Researcher: The target is a DUF3006 domain-containing protein from Bacillota, possibly just one domain of it, and the binder is a 71-residue minibinder.

Target sequence: MKYSVDRIENDKIIVQNLETLQMEEISKDKIPFSVRDGDILKLENNTYQLDEAEKEKRKKRIQEKLNKLKQISNN

Starting binder: SREARRELIRILEQLAKKGKDSKEARELYRRILELYKRSGMSKEEILNIVYQVFPDPADRGYYRRIRAVLQ

The predicted pose of the binder on its target:
């Protein structure tokens, strides 16, 4: 199961479940590392992990869309 | 106008780099609101461009925050 970090609050991390699209809360106790908005988390073996490869892919896709829009705006 | 659309794209590029919930994002949302007020772009035009940059469900937080700013 994969999640996108939406924001960090007090003792919890607010995420979007990427299968159900529902907003969920994860206790910071279950995430013993730093996260920021836009990080992708994967749940494997009952532990949360950063998915850096998926984060980088999504970052590149966003930049590609921005680049296309820049070309259209110049025309 | 083309200038307003270009400025929106620049703001969205900065927002993607800084993160949707960062301290820097607050100024970027303010700039989007000011662009809306000055440019004659409709809310729908702005939100359509936002969706084209951030169409993935993982990135819908950008759309939601910008929509809230424009209300």
């Amino acid at each position: 199961m994969k999640y996108s970090v939406d924001r960090i609050e007090n003792d919890k991390i607010i995420v979007q479940n990427l299968e159900t699209l529902q907003m969920e809360e994860i206790s910071k106790d279950k995430i013993p590392f730093s996260v920021r908005d836009g990080d992708i988390l994967k749940l494997e073996n009952n532990t949360y992990q950063l998915d850096e490869a998926e984060k980088e892919k999504r970052k590149k896709r966003i930049q590609e869309k921005l680049n296309k829009l820049k070309q259209i705006s110049n025309n | 106008s083309r200038e307003a659309r270009r400025e929106l794209i620049r703001i969205l590029e900065q927002l993607a780099k800084k993160g949707k919930d960062s301290k820097e994002a607050r100024e970027l949302y303010r700039r989007i609101l000011e662009l809306y007020k000055r440019s004659g772009m409709s809310k729908e035009e702005i939100l359509n461009i936002v969706y084209q940059v951030f169409p993935d469900p993982a990135d819908r937080g950008y759309y939601r925050r910008i929509r809230a700013v424009l209300q």

What is the site like?

Modeller: It spans a helical stretch with hydrophobic Ile62, Leu66 and Leu69 among basic residues, and a strand-and-loop region carrying acidic Asp6 and Asp37. All structures and binding effects here are computed predictions, not laboratory measurements.

Researcher: The first design changes Arg2 to Glu and Glu13 to Asn in the binder's first helix. Arg2 grazes the target's Ser73 and Asn75, while Glu13 hydrogen-bonds to Gln63, rests on Leu66 and forms a salt bridge with Lys70. How does it fare?

Modeller: It ranks worse than the parent sequence, here the starting binder. Glu2 remains peripheral, and Asn13 keeps only the Leu66 contact. A shorter, neutral side chain probably cannot replace glutamate's polar links, though either substitution may contribute.

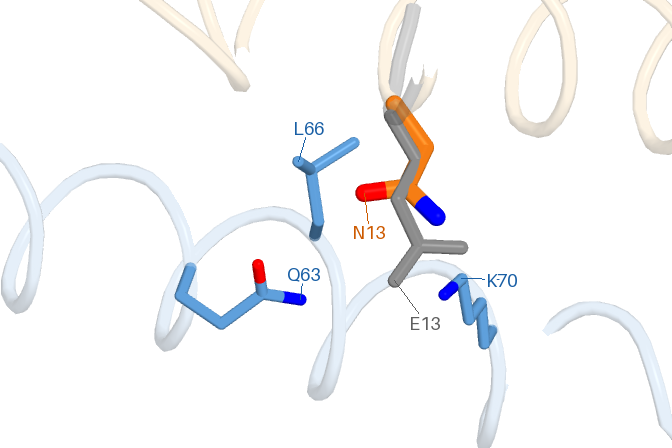
Glu13 to Asn near Gln63, Leu66 and Lys70, with the old side chain gray, the new one orange and target residues blue. Throughout, dashed lines are the polar contacts of just the one model drawn; the text goes by what most predictions agree on, which may be fewer bonds.

Researcher: What about Glu13 to Phe with Ala58 to Thr? Ala58, in the fourth helix, lies against the target's Leu18 and Arg58, and its backbone hydrogen-bonds to Ser4.

Modeller: The pair is predicted to be very harmful. No reliable binding arrangement emerges, so the new contacts are unknown. Losing glutamate's charge or crowding position 58 could be responsible.

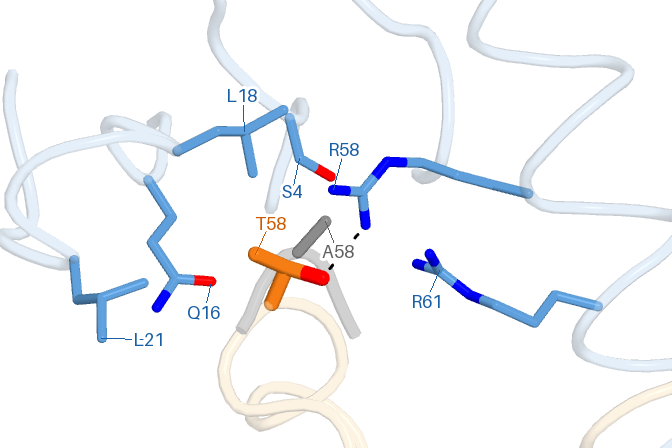
Ala58 to Thr, with the target's Ser4, Leu18 and Arg58.

Researcher: And Ser22 to Arg with Arg65 to His? Ser22, in a loop, brushes the target's Asp37. Arg65, in the fourth helix, bonds to the backbone and carboxylate of Asp6, close to the like-charged Arg7.

Modeller: That is predicted to destabilize the complex greatly. His65 has no lasting partner, Arg22 approaches the target's Arg36, and the binder's Lys20 loses its hydrogen bonds to Val5 and Asp37. A lost salt bridge and added repulsion plausibly combine.

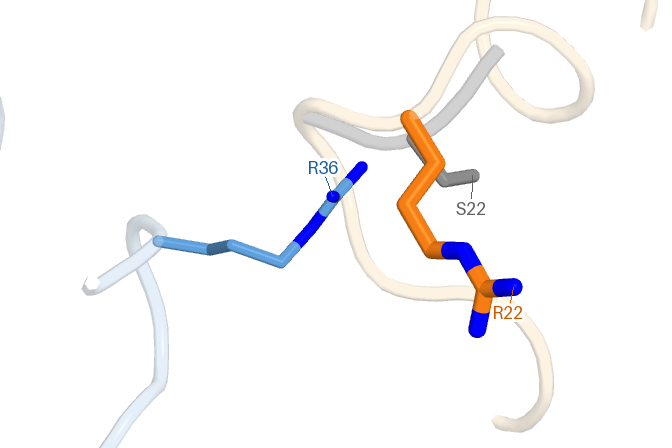
Ser22 to Arg beside the target's Arg36, with the old binder laid onto the new pose.

Researcher: Suppose we take Leu12 to Ala and Phe54 to Leu. Leu12, in the first helix, skims the target's Leu66, and Phe54, in the third, sits against Ile62.

Modeller: The design ranks far worse, and its placement is uncertain. Both side chains shrink, which may loosen the binder's core or its fit against the target's hydrophobic patch.

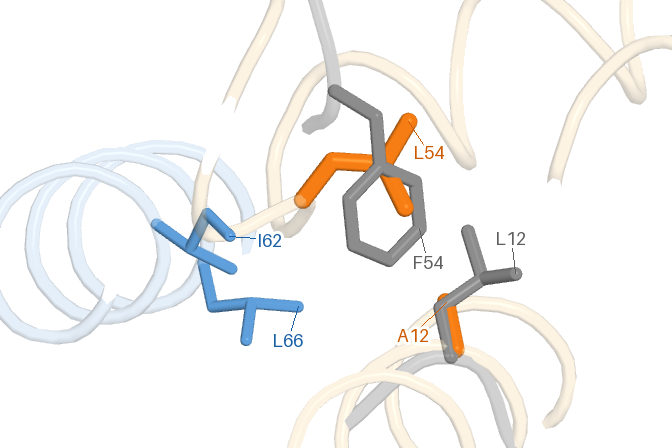
Phe54 to Leu and Leu12 to Ala near the target's Ile62 and Leu66, with the variant laid onto the earlier design's pose.

Researcher: What happens with Glu13 to Ser and Asp56 to Lys? Glu13 engages the target's Gln63, Leu66 and Lys70, and Asp56, in a loop, forms salt bridges with Arg58 and Arg61.

Modeller: They are predicted to weaken binding sharply, leaving no trustworthy pose. Both remove acids facing a basic helix, and the lysine would likely be repelled.

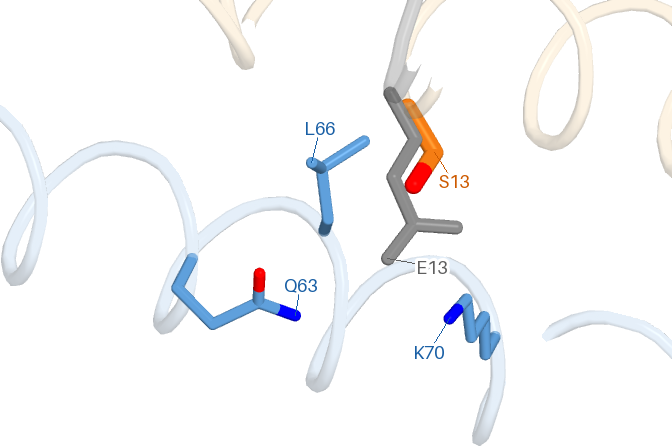
Glu13 to Ser, with the target's Gln63, Leu66 and Lys70.

Researcher: How about Pro55 to Asp and Ala58 to Glu? Pro55, in the third helix, leans on the target's Lys65, and Ala58 meets Ser4, Leu18 and Arg58.

Modeller: This design ranks worse. Asp55 pairs with Lys65, and Glu58 with Arg58 and Arg61, but the Ser4 hydrogen bond disappears and the binder's Asp56 trades Arg58 for Lys65. The clustered acids may be competing for partners.

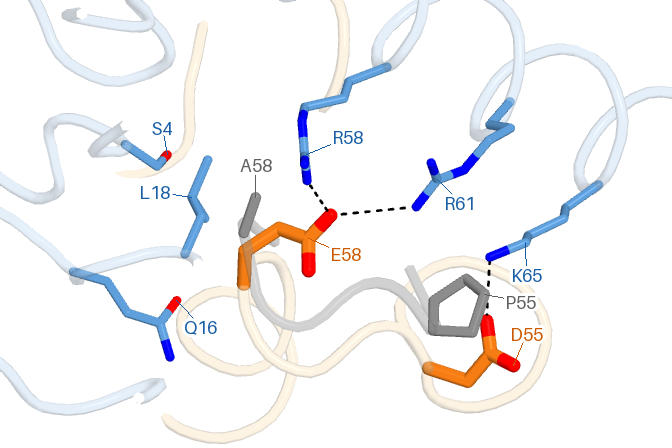
Ala58 to Glu and Pro55 to Asp, with the target's Ser4, Arg58, Arg61 and Lys65.

Researcher: Consider Lys17 to Gln and Lys20 to Pro. Lys17, in the first helix, just reaches the target's Gln63. Lys20, in the following loop, hydrogen-bonds to the Val5 backbone, touches Asp6, and holds Asp37 by a salt bridge and a backbone hydrogen bond.

Modeller: Together they are predicted to be highly damaging. Gln17 stays marginal, Pro20 rests on Asp37 and Gly38 without those polar bonds, and the binder's Arg65 loses its salt bridge to Asp6. A looser hold on the acidic region may explain it, but neither substitution can be singled out.

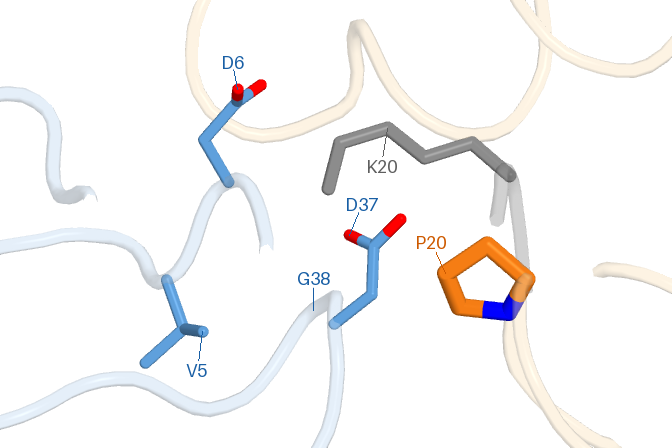
Lys20 to Pro, with the target's Val5, Asp6, Asp37 and Gly38.

Researcher: And Ile9 to Leu with Glu13 to Ile? Ile9, in the first helix, nestles against the target's Leu69 and Lys70, beside Glu13's contacts with Gln63, Leu66 and Lys70.

Modeller: The combination ranks far worse, with no dependable docking. Isoleucine cannot make glutamate's polar bonds, so leucine's different shape at position 9 need not be the cause.

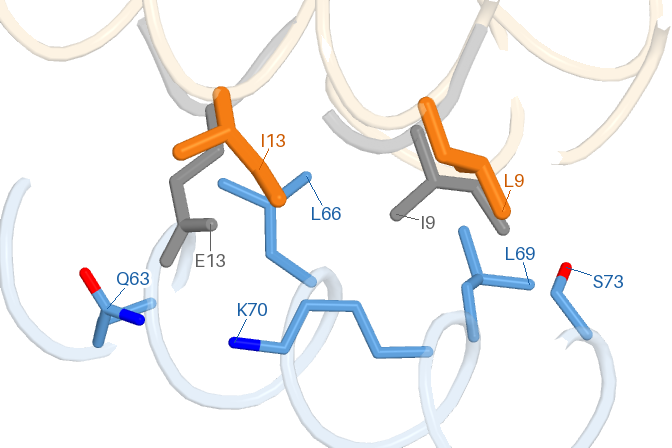
Ile9 to Leu and Glu13 to Ile, with the target's Gln63, Leu66, Leu69 and Lys70.

Researcher: What of Ile49 to Trp and Ala58 to Ile? Ile49, in the third helix, has a glancing contact with the target's Leu69, while Ala58 sits by Ser4, Leu18 and Arg58.

Modeller: A large destabilization of the complex is predicted. Trp49 presses on Leu69, and Ile58 touches alanine's partners without the Ser4 hydrogen bond. The binder's Arg5 loses its bond to Ser73 and Ile9 leaves Lys70, suggesting that added bulk shifts the fit.

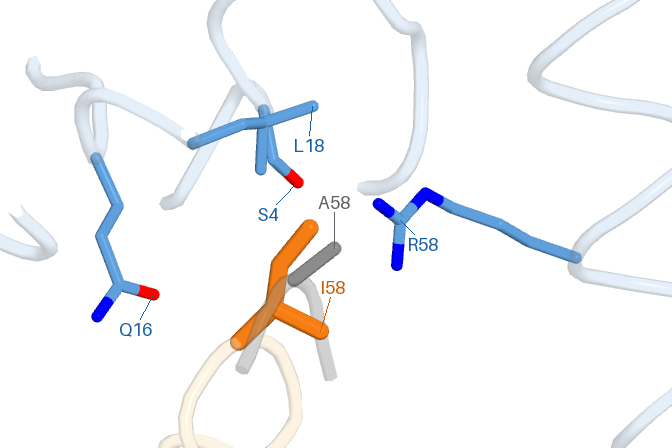
Ala58 to Ile, with the target's Ser4, Leu18 and Arg58.

Researcher: Take Leu8 to Phe and Ile9 to Glu. Leu8 has no regular target partner, and its neighbor Ile9 lies on the target's Leu69 and Lys70.

Modeller: That is predicted to weaken binding considerably. Phe8 also stays off the target. Glu9 keeps Leu69 and hydrogen-bonds to Ser73, but loses Lys70, while the binder's Arg6 loses its Ser73 bond. A charge probably suits this hydrophobic spot poorly, though Phe8 could also disturb the fold.

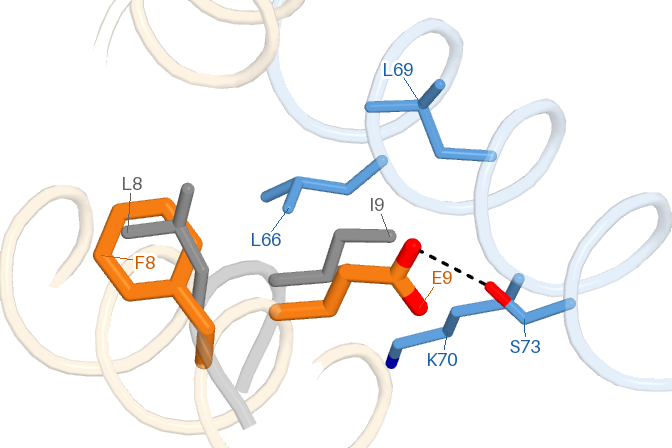
Ile9 to Glu and Leu8 to Phe, with the target's Leu69, Lys70 and Ser73.

Researcher: What about Leu12 to Met and Val53 to Trp? Both border the target's Leu66, Leu12 lightly and Val53, from the third helix, more closely.

Modeller: They are predicted to be severely harmful, and the binder finds no convincing position. Tryptophan may be too large for valine's space, although methionine's share is unknown.

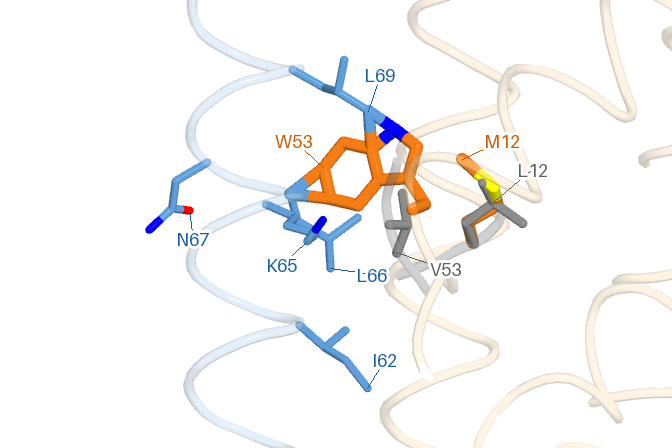
Val53 to Trp and Leu12 to Met, with the target's Ile62, Leu66 and Leu69.

Researcher: And Ala16 to Ser with Lys20 to Pro? Ala16, in the first helix, grazes the target's Ile62, and Lys20 engages Val5, Asp6 and Asp37.

Modeller: This design ranks better and becomes the parent sequence. Ser16 brushes Ile62 and Leu66, and Pro20 touches only Asp37. The binder's Ser22 gains a backbone hydrogen bond to Asp37 and Arg64 bonds to Gln16, though Arg5's bond to Ser73 and Asp56's bridge to Arg58 go. Proline may steady the loop, but it fared badly alongside Gln17, so its effect appears to depend on context.

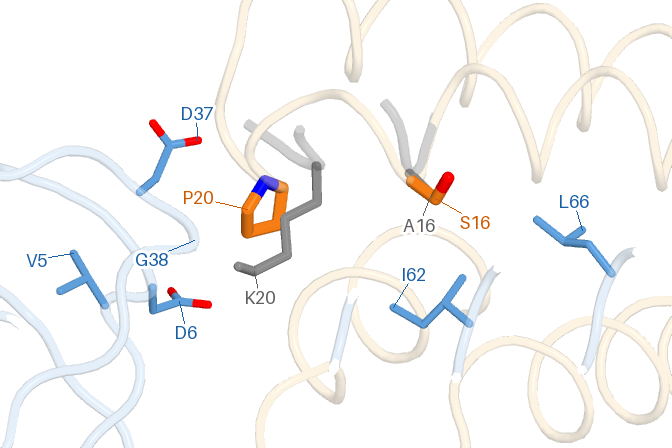
Lys20 to Pro and Ala16 to Ser, with the target's Asp37, Ile62 and Leu66.

Researcher: From that parent, how do Gly19 to Arg and Ala58 to Gly fare? Gly19, in the loop, skims the target's Asp37, and Ala58 rests on Leu18 and Arg58.

Modeller: They are predicted to be strongly damaging. Arg19 bridges to the target's Asp39 but comes near its positive Arg36 and Lys55. Gly58 hydrogen-bonds to Ser4 yet loses alanine's packing. Repulsion and the missing methyl group may both matter.

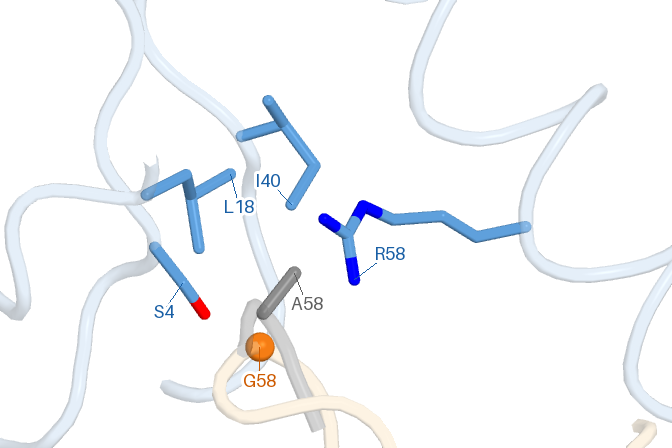
Ala58 to Gly, with the target's Ser4, Leu18 and Arg58.

Researcher: What about Tyr36 to His and Pro55 to Gly? Tyr36, in the second helix, makes no consistent target contact, and Pro55 touches the target's Lys65.

Modeller: The pair is predicted to be advantageous and joins the parent sequence. Neither new residue holds the target, but the binder's Val53 and Asp59 gain contact with Ile62, and Asp56 bridges to Lys65. Glycine's flexibility may let its neighbors settle, though His36 could contribute indirectly.

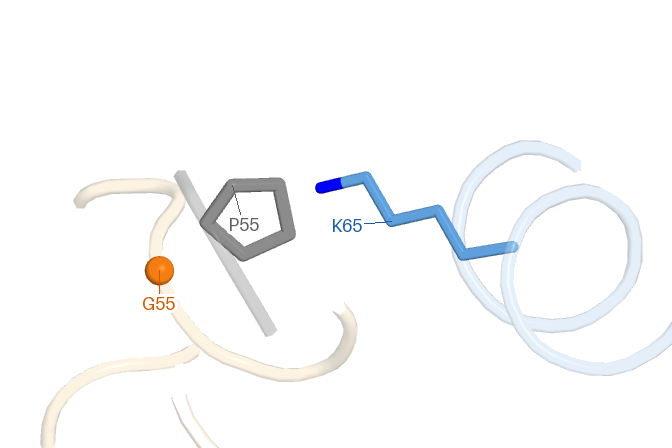
Pro55 to Gly beside the target's Lys65.

Researcher: And Arg6 to Asn with Arg64 to Phe? Arg6, in the first helix, hydrogen-bonds to the target's Ser73 backbone. Arg64, in the fourth, bridges to Asp6 and hydrogen-bonds to Gln16.

Modeller: The result ranks far worse. Neither replacement keeps a target contact, probably because asparagine lacks arginine's reach and phenylalanine its charge and hydrogen-bond donors.

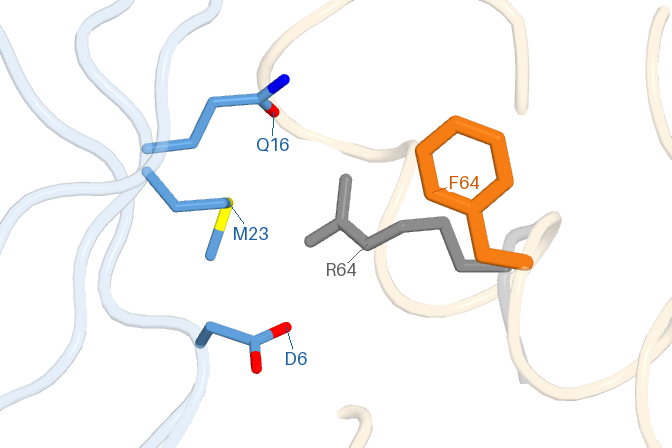
Arg64 to Phe, with the target's Asp6, Gln16 and Met23.

Researcher: Consider Glu13 to Trp and Asp56 to Thr. Glu13 still meets the target's Gln63, Leu66 and Lys70, and Asp56 now pairs with Arg61 and Lys65.

Modeller: Binding is predicted to weaken greatly. Trp13 covers Gln63 and Leu66, Thr56 hardly reaches Lys65, and the binder's Val53 leaves Ile62. Aromatic packing apparently cannot make up for the lost salt bridges.

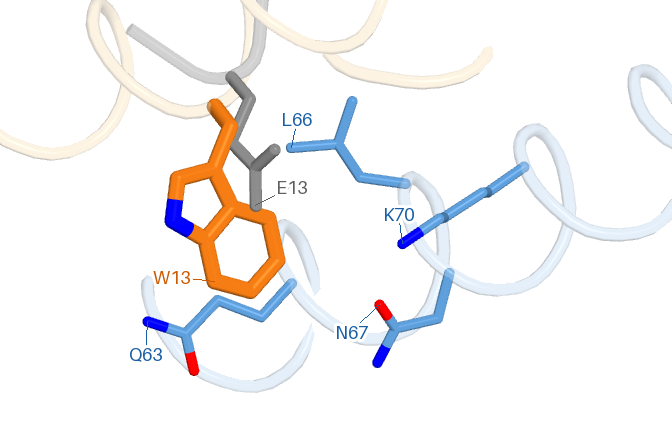
Glu13 to Trp, with the target's Gln63, Leu66 and Lys70.

Researcher: What about Arg5 to His and Phe54 to Tyr? Arg5, in the first helix, hydrogen-bonds to the target's Leu69 backbone and lies along Ile72 and Ser73. Phe54 sits on Ile62.

Modeller: They are predicted to be tolerated, ranking about level with the parent sequence, which stays unchanged. His5 only brushes Ser73, Tyr54 keeps the ring contact, and the binder's Val53 loses Ile62. The contacts do not explain why these losses cost so little.

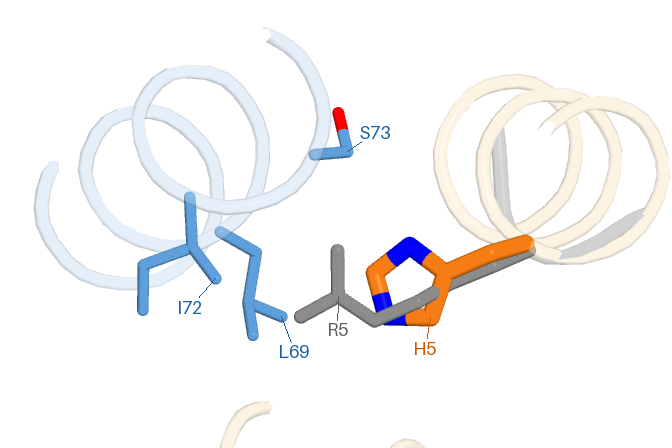
Arg5 to His, with the target's Leu69, Ile72 and Ser73.

Researcher: Which design is best overall?

Modeller: The one combining Ala16 to Ser, Lys20 to Pro, Tyr36 to His and Pro55 to Gly. It ranks far better than the start, with a confidently predicted interface.

Final binder: SREARRELIRILEQLSKKGPDSKEARELYRRILELHKRSGMSKEEILNIVYQVFGDPADRGYYRRIRAVLQ

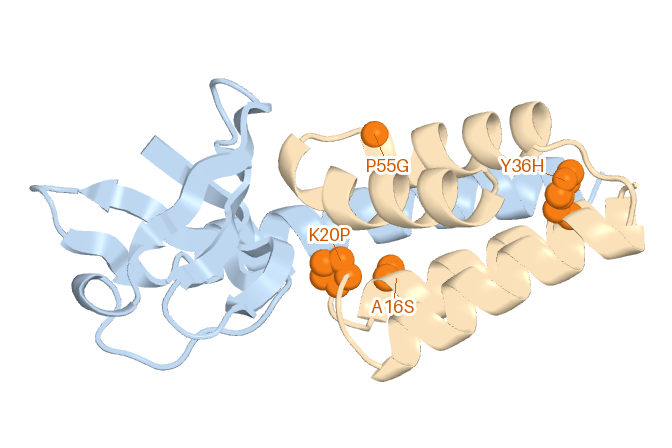
The final complex, with the target pale blue, the binder pale orange and side chains differing from the start as orange spheres.

Researcher: So what does this target want from a binder?

Modeller: Substitutions came in pairs, so individual preferences are inferences. The predictions favor hydrophobic binder residues along the target's helix: Ile9 on Leu69, compact Val53 on Ile62 and Leu66, and an aromatic ring at 54 on Ile62. Around these, they favor acids facing the target's basic residues, with Glu13 at Lys70, Asp56 at Arg61 and Lys65, and Asp59 at Arg58. Every design replacing Glu13, Asp56 or Ala58 ranks worse.

On the strand side, they favor the binder's Arg64 and Arg65 against the target's Asp6, a small alanine at 58 against Leu18, and a loop whose backbone bonds to Asp37. Pro20 with Ser16, and Gly55 with His36, appear to help through neighboring contacts. The predictions disfavor arginines near the target's Arg36, charge at binder position 9, bulk at 53 or 58, and extra acids crowded around Asp56.